Interviewer: What are the two sequences? I have the target, a CheW-like domain-containing protein from an unclassified Oleiphilus, as: MPADSAIQYVSFSLAEETYAYEVKLVREIITYREPTPVPGSNPEIAGILNVRGEIVPVLSAEKHIQVSTAEAHQRILILDSSRGAAGIAVEHVGEIFLVEPSKINIEADSSKNVVGTVLHRDNLVILLEGL

And the starting minibinder, 94 residues long, as: SNYFYNGVSDEEMLKLIRKYAKSASDVKAILMVIAEQGPKGIEFAKFMAKKVIKEAKEEFKKNGFSKEDERYLEILEDFLEDLKDPNKDFDFFN

Co-folded model of the target and the binder:
């Protein structure tokens, strides 16, 4: 059954583009709070935050994904990874939607962080895998 | 004495750690931010991890070692071993 193979994604916006991560990778979504800069750190890292007693590095999604400077961030997606939790600061969080793997458009030579693309409500959504 | 990395001294980094880190995992998270930048960052992270471990051992000796103290040191010692391993990758975003 196609519905049994469908994967949940949560969308977010950045620089007028729409991206999404699998819901299973997202620990939680929080309202943006200004990260504390870590002096000497990589420009891709906006800083650190205390999220319910845990220090979490927060990335600037624009620099990580290599897109233009965007509007003010409104949300942070807290992702789980083998290296620990990390936050991605984004403009807006959209909706959770189902993706059938067979409908994903996979391009040769896409970056290694990109699963592919799909159409959702007439918008192109770029599906990302982990960090 | 002072060790500098990208304009940040060991004393400044220690102040950041003392202010924000409540656990060994927090110390690790902060130092991972530095280590992911490459070899020079890894060397500074190793220096800082050794410094934090040394200070913690001295403090714990004064009050006796609790189970929580042992776990704290275990996490940081394991992290230090990872930092020393040339096969480990600290690129946080890959």
């Amino acid at each position: 059954m196609p519905a049994d193979s469908a994967i949940q994604y949560v969308s977010f916006s950045l620089a007028e583009e729409t991206y999404a991560y699998e819901v299973k990778l997202v620990r939680e979504i929080i309202t943006y709070r200004e990260p504390t800069p870590v002096p000497g750190s990589n420009p891709e890292i906006a800083g650190i935050l205390n999220v319910r007693g845990e220090i979490v590095p927060v990335l600037s999604a624009e620099k990580h994904i290599q897109v233009s400077t965007a509007e003010a961030h409104q949300r942070i997606l807290i992702l789980d990874s083998s290296r620990g939790a990390a936050g991605i600061a984004v403009e807006h969080v959209g909706e959770i939607f189902l993706v059938e793997p067979s409908k994903i458009n996979i391009e040769a030579d896409s970056s290694k962080n990109v699963v592919g693309t799909v159409l959702h409500r007439d918008n192109l959504v770029i599906l990302l895998e982990g960090l | 004495s002072n060790y500098f990395y990208n304009g940040v001294s060991d004393e400044e980094m220690l102040k950041l750690i003392r202010k924000y880190a409540k656990s060994a995992s927090d110390v690790k998270a902060i130092l991972m931010v530095i280590a992911e930048q490459g070899p020079k960052g890894i060397e500074f992270a190793k220096f800082m991890a050794k410094k934090v471990i040394k200070e913690a051992k001295e403090e714990f000796k004064k009050n006796g070692f609790s189970k929580e103290d042992e776990r704290y040191l275990e996490i940081l010692e394991d992290f230090l071993e990872d930092l020393k391993d040339p096969n480990k990758d600290f690129d946080f975003f890959n």

Where do they meet?

Designer: The binder's second helix lies across the target's Val38 to Ile45 loop and its strand residues Ile48 and Ile55. The first helix and the loop before it add contacts, while the binder's tail reaches target Pro57, Leu59, His64 and Arg83. None of these binders has been made or tested, so every structure and binding effect is a prediction.

Interviewer: The start is our current lead. What do Ile30Val and Phe93Asp do together?

Designer: Predicted binding is about unchanged, so neither is kept. The shorter valine only grazes target Ile48, and aspartate gives up the ring's packing against target Leu59 and His64. The contacts don't explain why these losses cost so little.

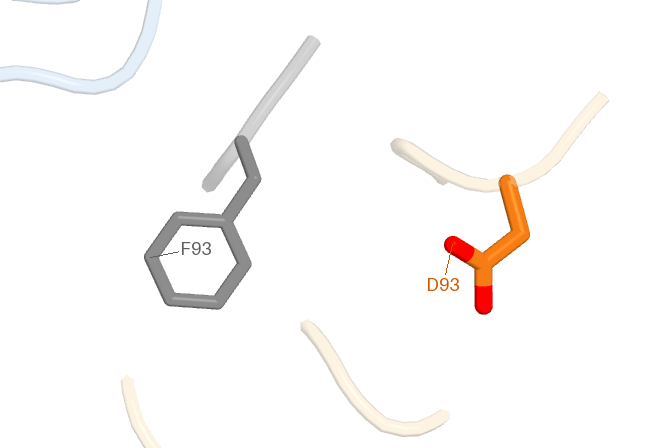
Phe93Asp, with the old side chain gray and the new orange; target residues, blue in close-ups, are too distant to be drawn here. The close-ups each come from a single predicted structure, whose polar contacts are dashed; some don't hold up in repeat predictions, and the text doesn't count them.

Interviewer: And Ile34Ser with Phe93Lys?

Designer: That pair comes out far behind in the prediction. Binder Ile34 rests against target Ser41, and Phe93 against target Leu59 and His64, but the variant cannot be placed reliably. Losing two hydrophobic side chains may be responsible, though neither can be blamed alone.

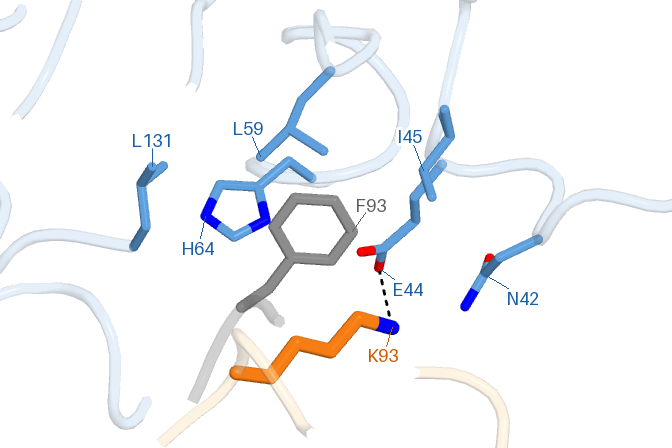
Phe93Lys among target Asn42, Glu44, Ile45, Leu59 and His64.

Interviewer: What about Asp26Gly with Phe93Leu?

Designer: Predicted binding is greatly reduced. Glycine removes the side chain that hydrogen-bonds to the backbone of target Ile55, and leucine replaces the ring beside target Leu59. The new arrangement is uncertain, and the two effects cannot be separated.

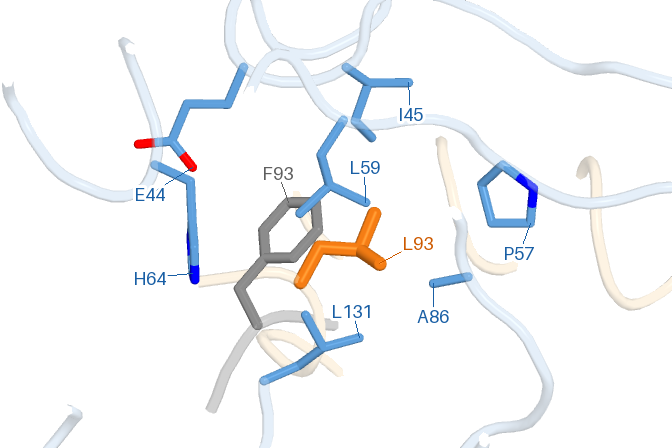
Phe93Leu overlaid on the earlier pose, near target Pro57, Leu59 and His64.

Interviewer: How does Ala29Trp fare?

Designer: It falls far behind in the prediction. The small alanine sits against target Ile55, and with tryptophan no dependable pose emerges. I infer that the broad, rigid ring doesn't fit there.

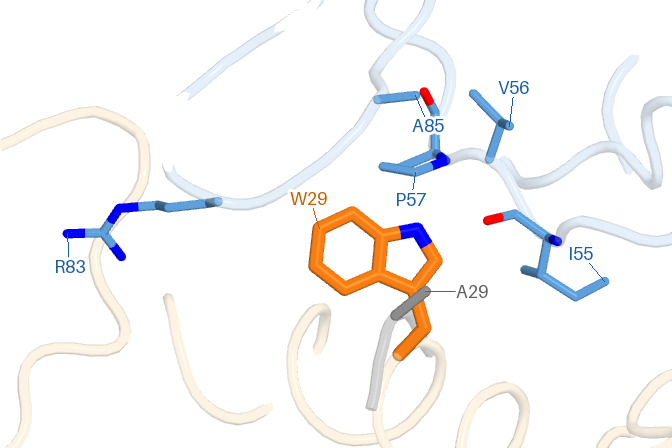
Ala29Trp beside target Ile55, Pro57 and Arg83.

Interviewer: What happens with Gln37Leu?

Designer: Predicted binding is reduced. Glutamine hydrogen-bonds to the backbone of target Gly40 and Asn42, which a leucine side chain cannot do. The variant's placement is uncertain, but this loop probably needs a polar partner.

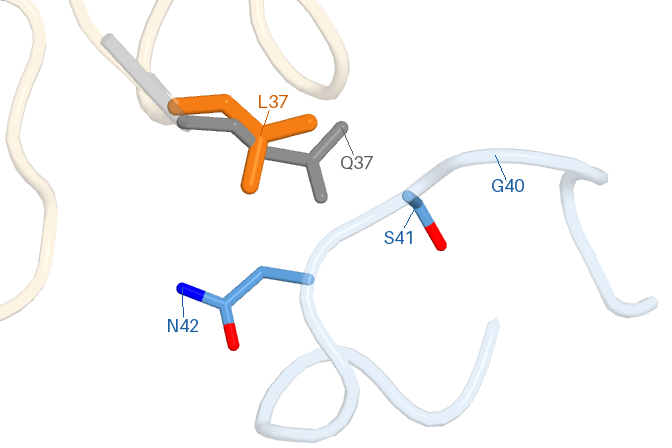
Gln37Leu beside target Gly40, Ser41 and Asn42.

Interviewer: And Gln37Asn?

Designer: It comes out ahead in the prediction and becomes the current lead. Asparagine keeps both backbone hydrogen bonds with one carbon fewer. Its packing against target Ser41 goes, while binder Ile34 gains contact with target Gly40. The shorter amide may let the helix settle more snugly against the loop.

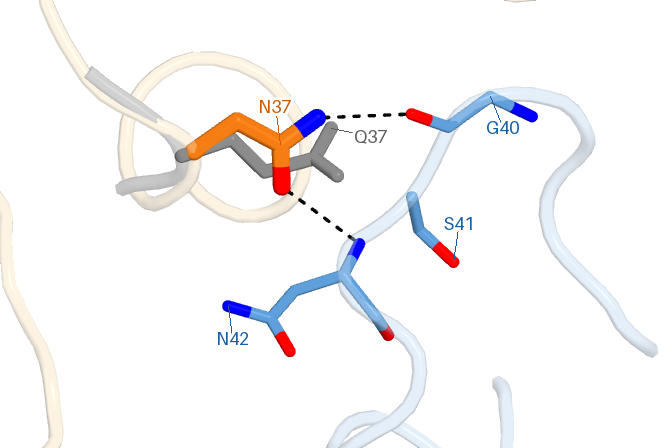
Gln37Asn beside target Gly40, Ser41 and Asn42.

Interviewer: With Asn37 carried forward, what does Asp26Pro do?

Designer: Predicted binding drops sharply. Proline cannot make aspartate's hydrogen bond to target Ile55, and no reliable pose remains. Its ring also constrains the backbone, which may distort this part of the second helix.

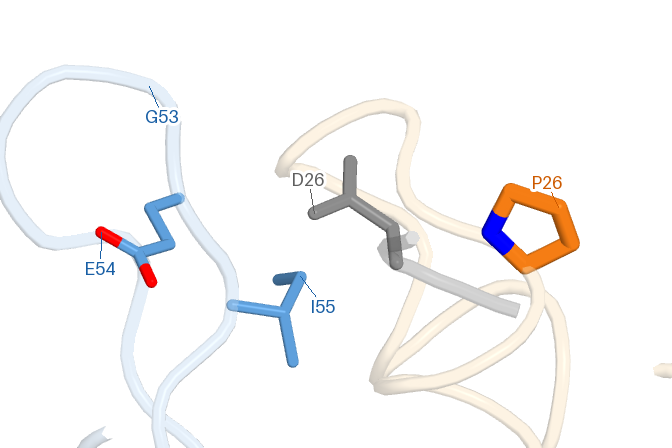
Asp26Pro overlaid on the earlier pose, near target Gly53, Glu54 and Ile55.

Interviewer: What of the trial pairing Asn6His with Phe90Glu?

Designer: It lands far behind in the prediction. Histidine still touches target Gly40 but loses asparagine's hydrogen bond to its backbone, and glutamate loses phenylalanine's faint contact with target Arg83. Two hydrogen bonds to target Asn42 also vanish, as does binder Asp89's salt bridge to target Arg83. That combined polar loss plausibly explains the result.

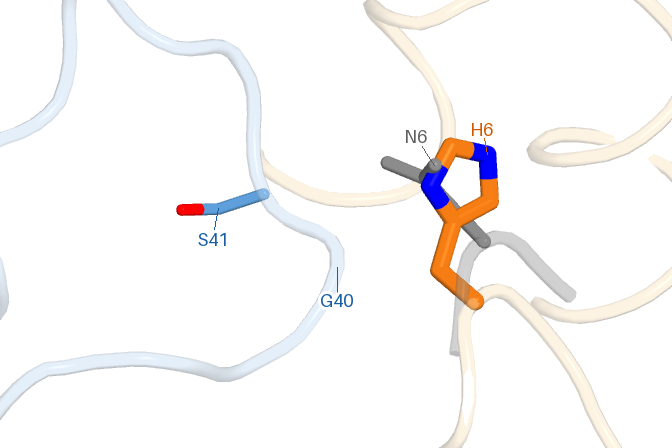
Asn6His beside target Gly40 and Ser41.

Interviewer: How about Val8Ile with Phe92Tyr?

Designer: Together they reduce predicted binding. Binder position 8 packs against target Pro39 either way, while the ring at 92 leaves target Ile45 and Pro57 for Arg83. Giving up that hydrophobic contact may matter, but neither replacement is isolated.

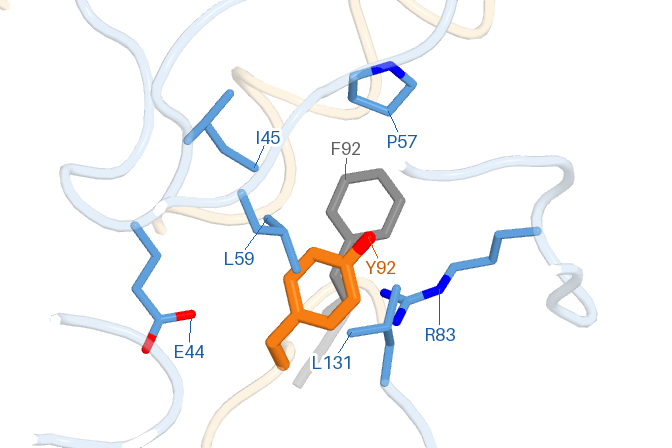
Phe92Tyr among target Ile45, Pro57, Leu59 and Arg83.

Interviewer: And Asp26Ile alone?

Designer: Predicted binding is greatly reduced. Isoleucine has no polar group for the backbone of target Ile55, and the variant has no trustworthy placement. A branched, greasy side chain may be awkward so close to that strand.

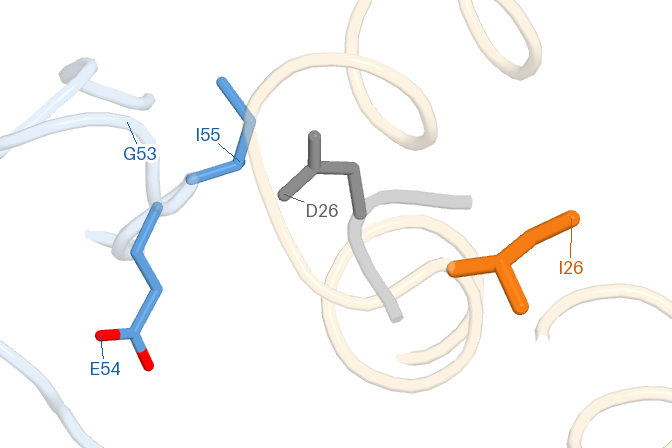
Asp26Ile overlaid on the earlier pose, near target Gly53, Glu54 and Ile55.

Interviewer: What comes of Leu16Phe with Lys28Gly?

Designer: Predicted binding is improved, and both join the current lead. On the first helix, leucine only brushes the target, whereas phenylalanine packs against target Thr36, Val38, Pro39 and Ile48. The pose shifts, bringing binder Met13 onto target Val38 and Pro39 while shedding some contact with Asn42 and Ile45. Binder position 28 has no steady contact before or after, so the larger ring is the likelier cause, though that is unproven.

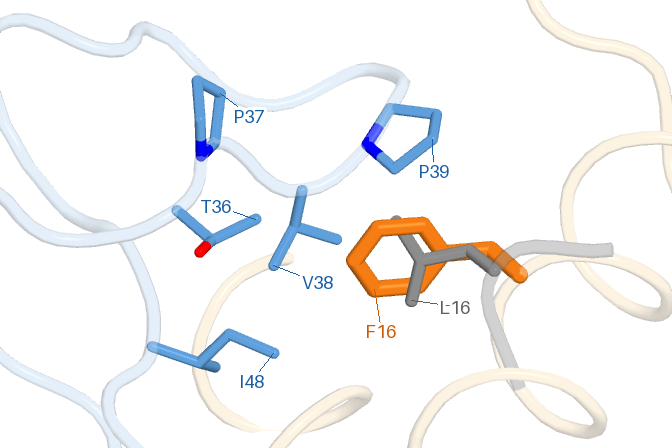
Leu16Phe beside target Thr36, Pro37, Val38, Pro39 and Ile48.

Interviewer: What does Asn94Gln do?

Designer: The prediction is about level, so the current lead stays. The binder's terminal asparagine only skims target Lys112 and Asn113, and glutamine finds no steady partner. There seems to be little here to lose.

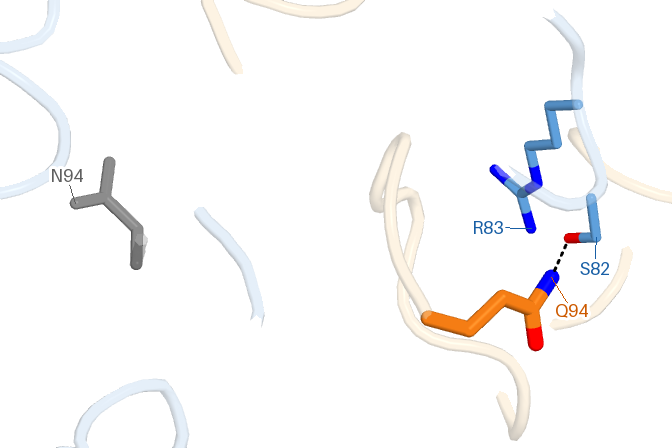
Asn94Gln, with the old binder overlaid on the new pose, near target Ser82 and Arg83.

Interviewer: And Ala29Met with Glu36Ser?

Designer: This pair comes out ahead in the prediction and becomes the current lead. Methionine keeps alanine's partners, target Ile55 and Pro57. Serine drops glutamate's contact with target Leu59 and just grazes Ile45. A few contacts go elsewhere, but binder Val33 and Asn37 regain packing against target Ile45 and Asn42, respectively. Flexible methionine may fill space that tryptophan cannot, although serine could share the credit.

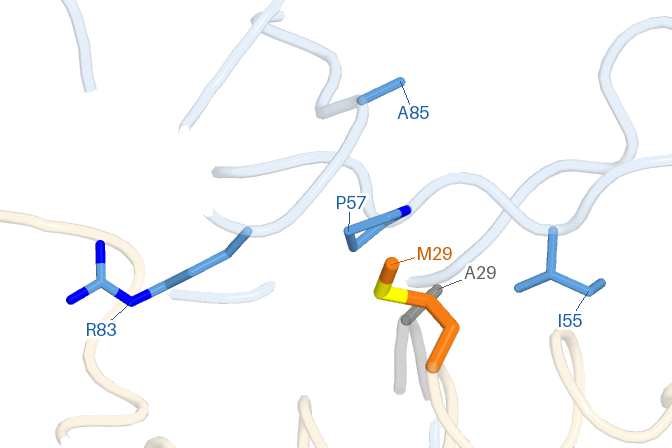
Ala29Met beside target Ile55, Pro57, Arg83 and Ala85.

Interviewer: How do Asp26Glu and Asn37Tyr fare?

Designer: They fall far behind in the prediction. Glutamate keeps the charge and touches target Ile55, yet loses the hydrogen bond. Tyrosine lies along the target loop, trading backbone bonds to Gly40 and Asn42 for one to Ser41. Both side chains may be too long for the earlier bonding geometry.

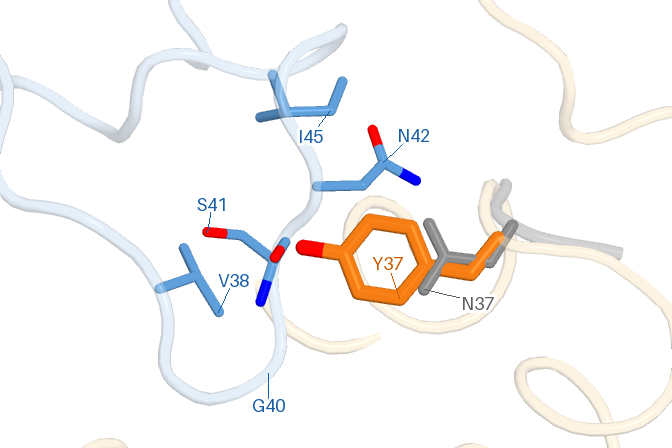
Asn37Tyr among target Val38, Gly40, Ser41, Asn42 and Ile45.

Interviewer: What about Asp91Trp with Phe92Glu?

Designer: Predicted binding is reduced. Tryptophan packs against target Pro57, Arg83 and Ala86, but glutamate abandons phenylalanine's place on target Pro57, Leu59 and Arg83. That arginine also loses its hydrogen bond to the backbone at binder position 91 and its salt bridge to binder Asp89. The added ring apparently cannot compensate.

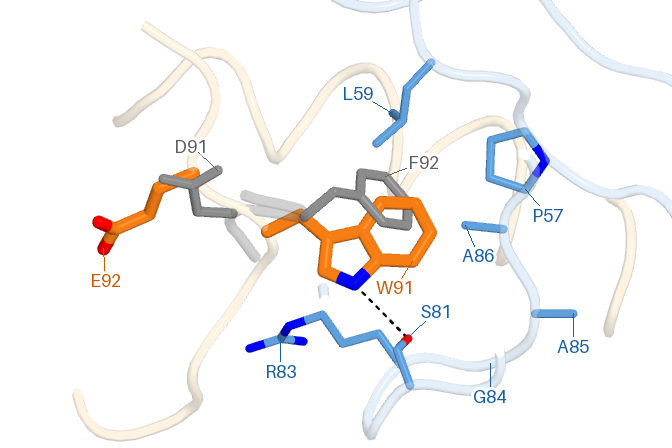
Asp91Trp and Phe92Glu among target Pro57, Leu59, Arg83 and Ala86.

Interviewer: And Asp91Glu with Phe92Tyr?

Designer: Predicted binding is essentially unchanged, and neither is carried forward. Glutamate preserves the backbone hydrogen bond to target Arg83, and tyrosine keeps phenylalanine's partners while adding target Ile45. Binder Asp89's salt bridge is lost here too, which suggests that its loss alone doesn't explain the previous trial.

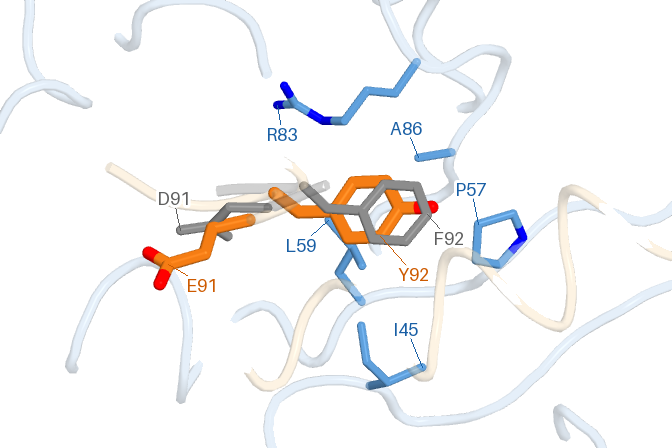
Phe92Tyr and Asp91Glu among target Ile45, Pro57, Leu59 and Arg83.

Interviewer: What happens with Phe16Leu and Val33Phe?

Designer: The prediction puts them far behind. Leucine retains only target Val38 from the ring's broad patch. The new phenylalanine reaches beyond valine's partners to target Ser41, Ile48 and Pro57, but binder Asp26 loses its hydrogen bond and Ile30 its packing. Bulk at 33 may wedge the helix away, or the loss at 16 may dominate.

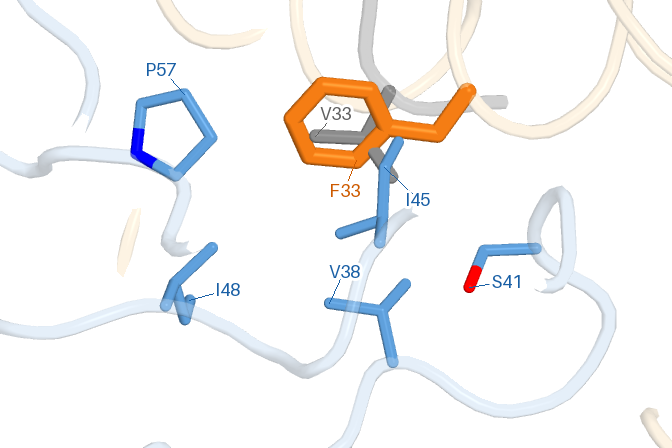
Val33Phe among target Val38, Ser41, Ile45, Ile48 and Pro57.

Interviewer: And Asp26Gly with Val33Thr?

Designer: Predicted binding holds about steady, so the current lead stays. Glycine loses the hydrogen bond to target Ile55. Threonine keeps valine's contact with target Ile45, though not Val38, and both its backbone and binder Ser36 gain hydrogen bonds to target Asn42. These may offset the loss, so Asp26 appears dispensable in this setting.

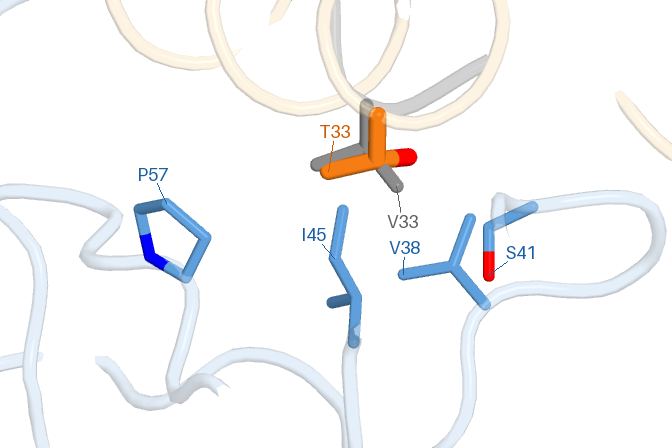
Val33Thr among target Val38, Ser41, Ile45 and Pro57.

Interviewer: Which design is best overall?

Designer: The one carrying Leu16Phe, Lys28Gly, Ala29Met, Glu36Ser and Gln37Asn. It comes out far ahead of the start in the prediction, with a confidently modelled interface. Its sequence is: SNYFYNGVSDEEMLKFIRKYAKSASDVGMILMVIASNGPKGIEFAKFMAKKVIKEAKEEFKKNGFSKEDERYLEILEDFLEDLKDPNKDFDFFN

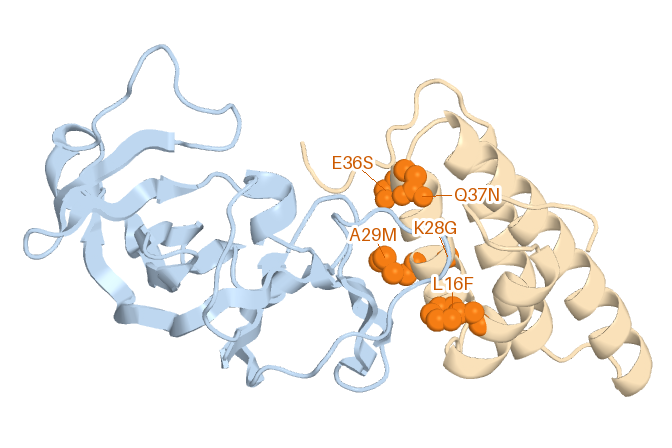
The final complex, with the target pale blue, the binder pale orange and side chains that differ from the start as orange spheres.

Interviewer: So what does this target want from a binder?

Designer: The predictions favor short polar side chains facing the target's backbone. The clearest case is binder Asn37 at target Gly40 and Asn42, joined by binder Asn6 at target Gly40 and binder Asp26 at target Ile55.

They also favor fitted hydrophobic packing, though this evidence comes from paired replacements: an aromatic ring at binder 16 over target Thr36 to Pro39, a flexible chain at 29 against target Ile55 and Pro57, and a compact residue at 33. In the tail, they favor an aromatic ring at 92 on target Pro57 and Leu59, with the backbone at 91 bonded to target Arg83.

They disfavor tryptophan at binder 29, leucine at 37, and proline or isoleucine at 26. Larger rings that gain contacts while existing hydrogen bonds disappear also come out behind in the combinations tried.